Reshaping a nanobody against a Kitasatospora SseB family protein

The target is an SseB family protein from Kitasatospora, possibly a single domain of it: MSTQVDGSGVTVGALDLARGIEAVYGGRGDSRGLTGLLRSATVLCPLVDDEPLVAESGSIRWIYAFTDEAALARFAVARGAGDRPWDFARVEGHRLLDVAVPALGGPGGVAVNVGSPAPMPFPAMGTLGTLSSRAAVAR

The starting design is a 115-residue nanobody: QVQLVESGGGLVQAGGSLRLSCAASGFTRSPSKMYWYRQAPGKEREWVAAIFPIFGLLEYADSVKGRFTISRDNAKNTVYLQMNSLKPEDTAVYYCYVRKGGDYWGQGTQVTVSA

Numbering is sequential along each chain, not by an antibody scheme. All structures and binding effects here come from computer prediction, with no laboratory measurement behind them.

The binder's CDR1 and CDR3 meet an acidic target loop, Asp49 to Glu51, through Ser32, Lys33, Tyr35, Arg99 and Lys100. In CDR2, Phe52, Ile54 and Phe55 rest on a hydrophobic patch spanning the target's strands and a helix. Each mutant is built on and compared with the template, the best design so far.

What does Ser32Asn do in CDR1? It comes out behind in the prediction. The binder's serine hydrogen-bonds to target Glu51 through both side chain and backbone. Asparagine is longer and also polar, but the mutant has no reliable pose to explain the loss.

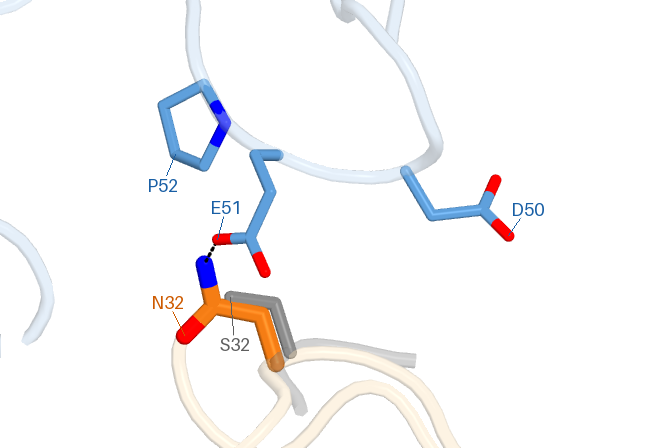
Ser32Asn beside target Asp50, Glu51 and Pro52, with the old side chain gray, the new one orange and target residues blue. Dashes in these pictures mark polar contacts in a single prediction; only those that persist from model to model count as bonds in the text.

How about Ser32Ile with Leu57Phe in CDR2? The prediction puts this mutant far behind, with no trustworthy placement. Isoleucine cannot make serine's side-chain bond to target Glu51, and phenylalanine adds bulk where leucine only grazes target Ala89. Either could be responsible.

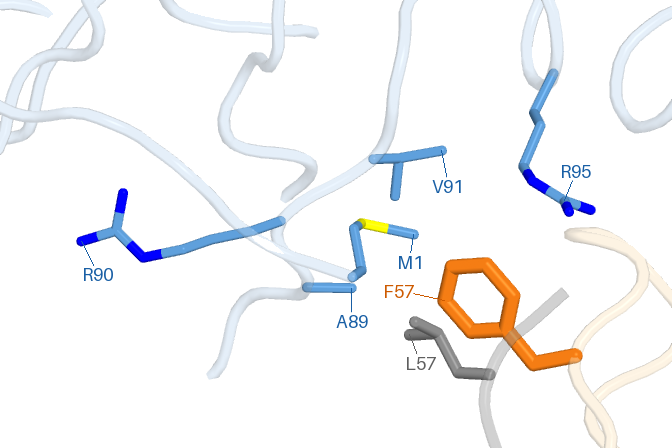
Leu57Phe near target Ala89, Arg90 and Val91.

What if Ser32Asn is paired with Ile54Leu in CDR2? The pair comes out ahead in the prediction and becomes the template. The binder's Asn32 keeps the backbone bond to target Glu51, adds a hydrogen bond to the backbone of Asp50, and lies against Glu51 and Pro52. Binder residue 54 still bonds to target Arg95, but shifts from target Pro52 and Ala100 to Val99 and Ala103 on the helix. Since asparagine alone loses ground, leucine may be making room for it near target Pro52.

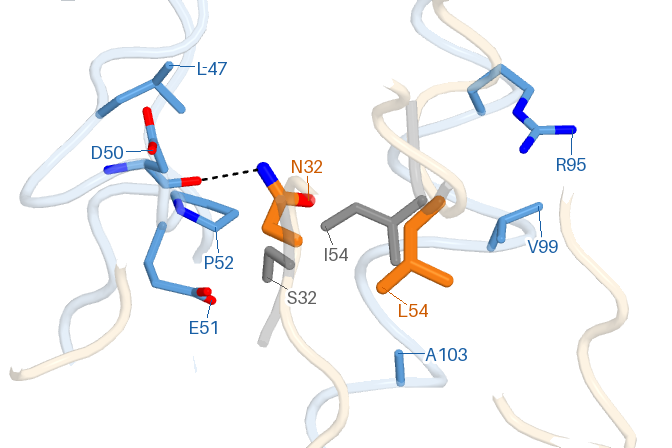
Ile54Leu and Ser32Asn with target Asp50, Glu51, Pro52, Arg95, Val99 and Ala103.

How do Tyr35Arg in CDR1 and Phe55Tyr in CDR2 fare? They come out about level in the prediction, so the template stays. Arginine replaces tyrosine's hydrogen bond to target Asp50 with a salt bridge. The new Tyr55 keeps most of phenylalanine's hydrophobic contacts but loses target Leu47 and the backbone bond to Arg95. Gains and losses may cancel.

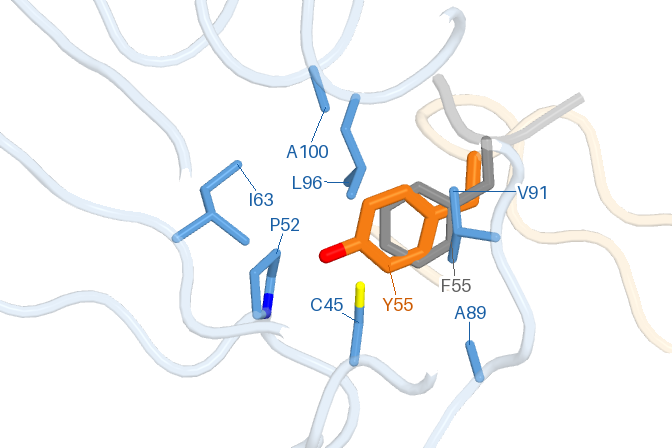
Phe55Tyr among target Cys45, Pro52, Ala89, Val91, Leu96 and Ala100.

What happens with Asn32Pro? In the prediction, it comes out behind. Asparagine's bonds to target Asp50 and Glu51 vanish, and proline makes no lasting contact. With neither a backbone NH nor a polar side chain, it probably has little to offer the acidic loop.

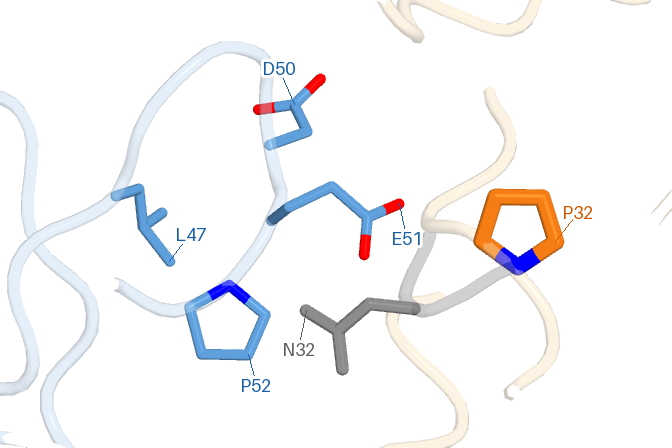
Asn32Pro beside target Asp50, Glu51 and Pro52.

And Arg99Gly in CDR3? The predicted result is about even, and the swap is not kept. Arginine lies against target Asp49 and forms a salt bridge with Asp50, whereas glycine merely brushes them. The binder's Lys100 also loses its bridge to target Glu51. The contacts do not explain why this costs so little.

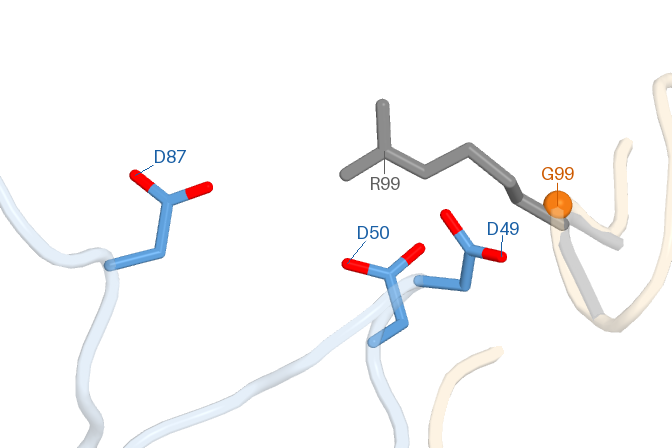
Arg99Gly near target Asp49 and Asp50.

Where do Leu54Pro and Gly101Ala in CDR3 lead? This mutant comes out far behind in the prediction and finds no dependable pose. Leucine holds the target helix at Arg95, Val99 and Ala103, while glycine skims target Asp49. Both swaps restrict the backbone, so either might distort its loop.

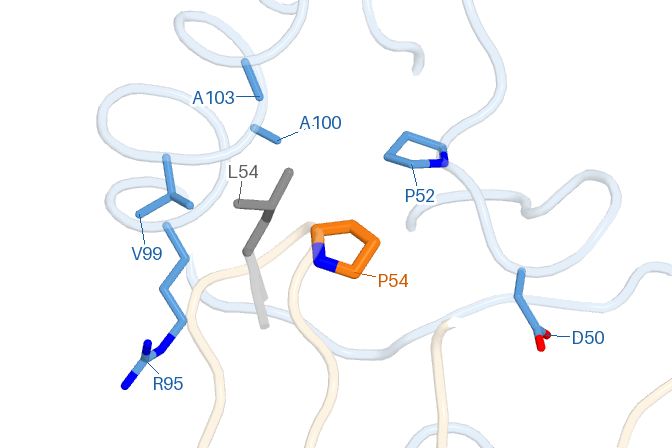
Leu54Pro near target Arg95, Val99 and Ala103.

What is the effect of Pro53Val in CDR2? The prediction shows little change, and proline stays. Both residues bond to target Arg95 through their backbone, which suggests the side chain matters little here.

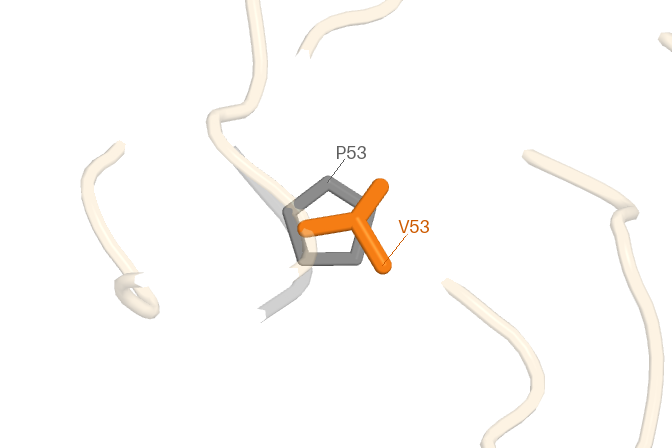
Pro53Val, with no target residue close enough to draw.

What about Asp103His in CDR3? It comes out ahead in the prediction and joins the template. Neither residue touches the target consistently, so contacts give no explanation. Removing a negative charge might help a binder facing an acidic loop, but that is conjecture.

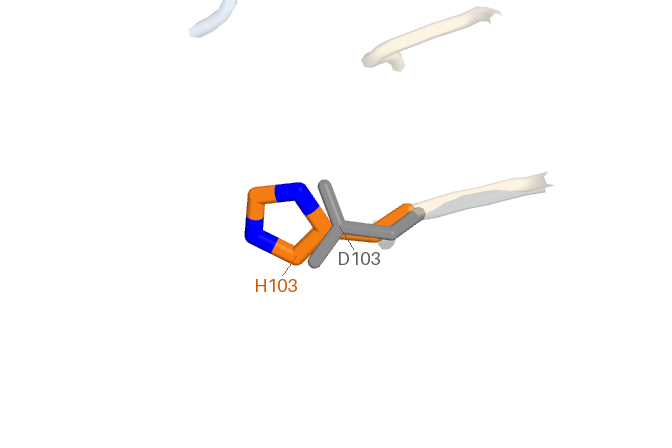
Asp103His, with no target residue near enough to show.

What if Asn32Ser and Leu54Ile restore the starting residues? The predicted outcome is far behind. Serine bonds to target Glu51 but lacks asparagine's link to Asp50 and its packing on the loop. Isoleucine returns to target Pro52 and Ala100, and the binder's Phe55 loses its backbone bond to target Arg95. This supports the value of the earlier pair without separating its members.

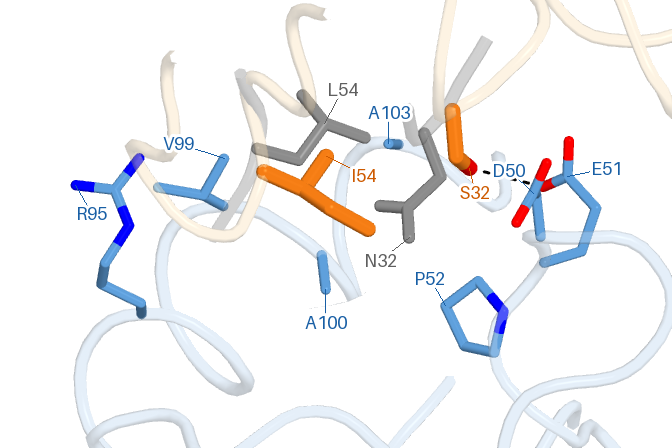
Leu54Ile and Asn32Ser with target Asp50, Glu51, Pro52, Arg95, Val99 and Ala100.

How does Lys33Gly in CDR1 work with Leu54Phe? Together they come out far behind in the prediction. Lysine rests against target Asp50, which glycine hardly reaches, and the binder's Asn32 loses its packing on the loop. Phenylalanine contacts target Pro52, Ala100 and Ala103, but without leucine's backbone bond to Arg95. Losing lysine may loosen CDR1, though neither swap is isolated.

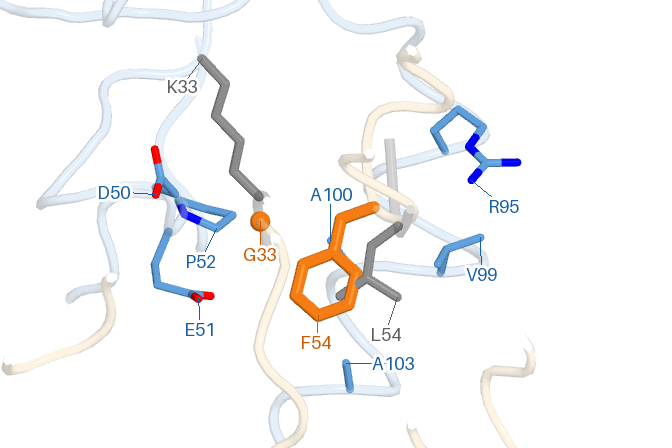
Leu54Phe and Lys33Gly with target Asp50, Glu51, Pro52, Arg95, Ala100 and Ala103.

And Leu54Phe with Phe52Met, both in CDR2? The prediction places this mutant ahead, making it the template. The binder's Phe54 now keeps the backbone bond to target Arg95 and covers Val99, Ala100 and Ala103, where leucine rested on Val99. Methionine gives up the old ring's contact with target Leu47 but retains Ala89. Broader coverage of the helix plausibly helps, and a flexible methionine may allow it.

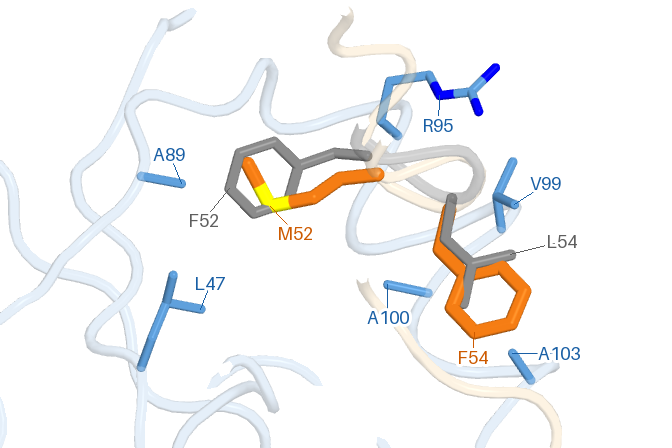
Leu54Phe and Phe52Met with target Leu47, Ala89, Arg95, Val99, Ala100 and Ala103.

What does Arg99Leu do? It comes out far behind in the prediction. Leucine still lies against target Asp49 and Asp50 but cannot make the salt bridge arginine now has with Asp49. Because glycine is tolerated in an earlier template, the cost may lie in covering these acids with a greasy side chain, more than in the lost bridge.

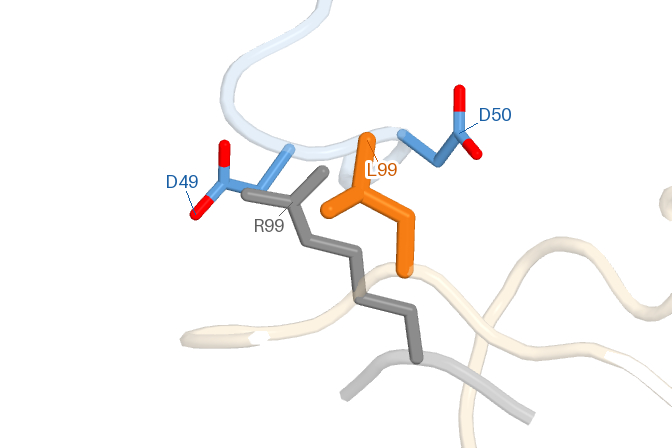
Arg99Leu beside target Asp49 and Asp50.

How do Phe55Leu and Leu57Ile compare? In the prediction, the pair comes out behind. Phenylalanine reaches target Cys45, Leu47, Pro52, Ala89, Val91, Leu96 and Ala100, while leucine keeps only Val91. Binder residue 57 just grazes the target's strand either way, so an underfilled pocket is the likelier cause.

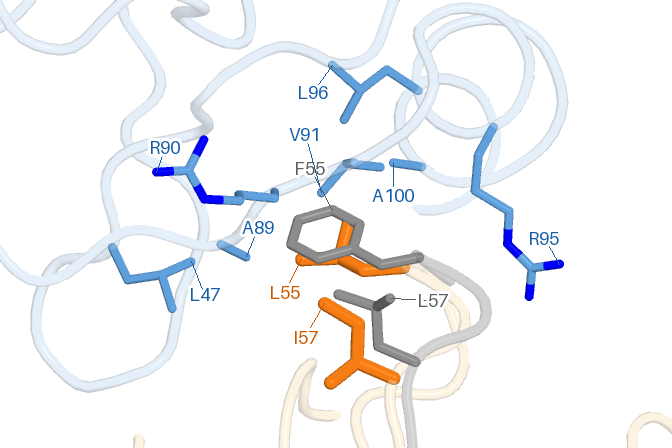
Phe55Leu and Leu57Ile near target Leu47, Ala89, Val91, Leu96 and Ala100.

What about Pro31Ser with Lys33Arg in CDR1? The prediction leaves them far behind, without a settled pose. In the template, proline only skims target Glu51 and lysine lies against Asp50. Serine may relax the binder's loop, or arginine may fit poorly despite keeping the charge.

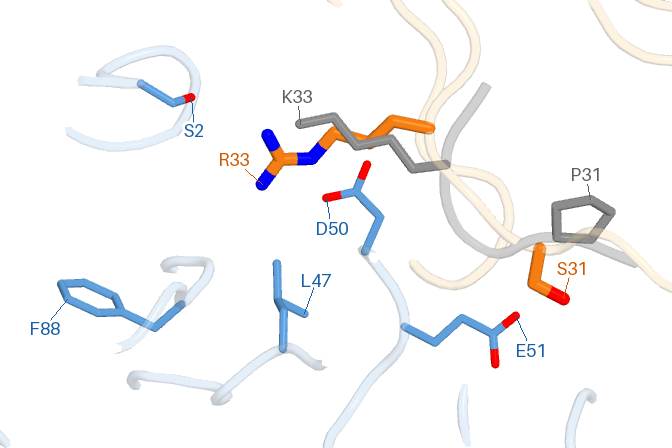
Lys33Arg and Pro31Ser near target Asp50 and Glu51.

What comes of Phe54Trp with Arg99Ser? This mutant comes out far behind in the prediction, and its placement is uncertain. Tryptophan may be too large for phenylalanine's spot on the target helix, while serine cannot form arginine's salt bridge to target Asp49. Their effects cannot be separated.

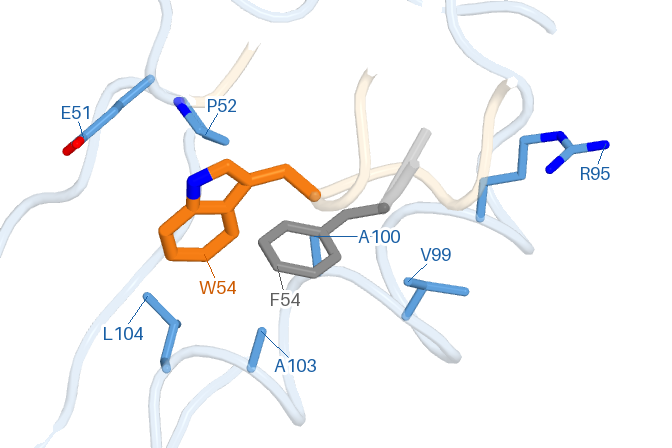
Phe54Trp near target Arg95, Val99, Ala100 and Ala103.

The best design overall carries Ser32Asn, Phe52Met, Ile54Phe and Asp103His, and comes out far ahead of the start in the prediction, with a confidently modelled interface: QVQLVESGGGLVQAGGSLRLSCAASGFTRSPNKMYWYRQAPGKEREWVAAIMPFFGLLEYADSVKGRFTISRDNAKNTVYLQMNSLKPEDTAVYYCYVRKGGHYWGQGTQVTVSA

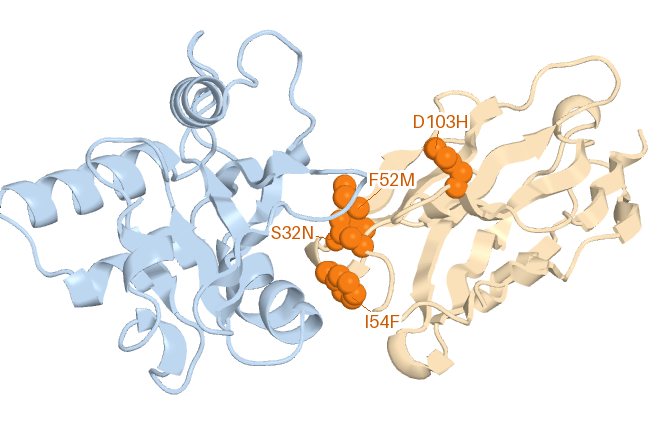
The final complex, with the target pale blue, the binder pale orange and side chains that differ from the start as orange spheres.

So what does this target want from a binder? The predictions favor hydrophobic CDR2 side chains on its strands and helix: an aromatic ring at binder position 55 to fill the pocket, and Phe54, accompanied by Met52, across the helix. Backbone bonds from binder positions 53 and 54 hold target Arg95.

At the acidic loop, they favor polar and basic binder residues: Asn32 with leucine or phenylalanine at 54, supported by Lys33, Tyr35, Arg99 and Lys100. They also prefer histidine to aspartate at binder position 103, for unclear reasons.

They disfavor Pro32 and Leu99 in the binder. Ile32, Gly33, Arg33, Pro54, Trp54 and Leu55 also warrant caution, although each loses ground only in company with another swap.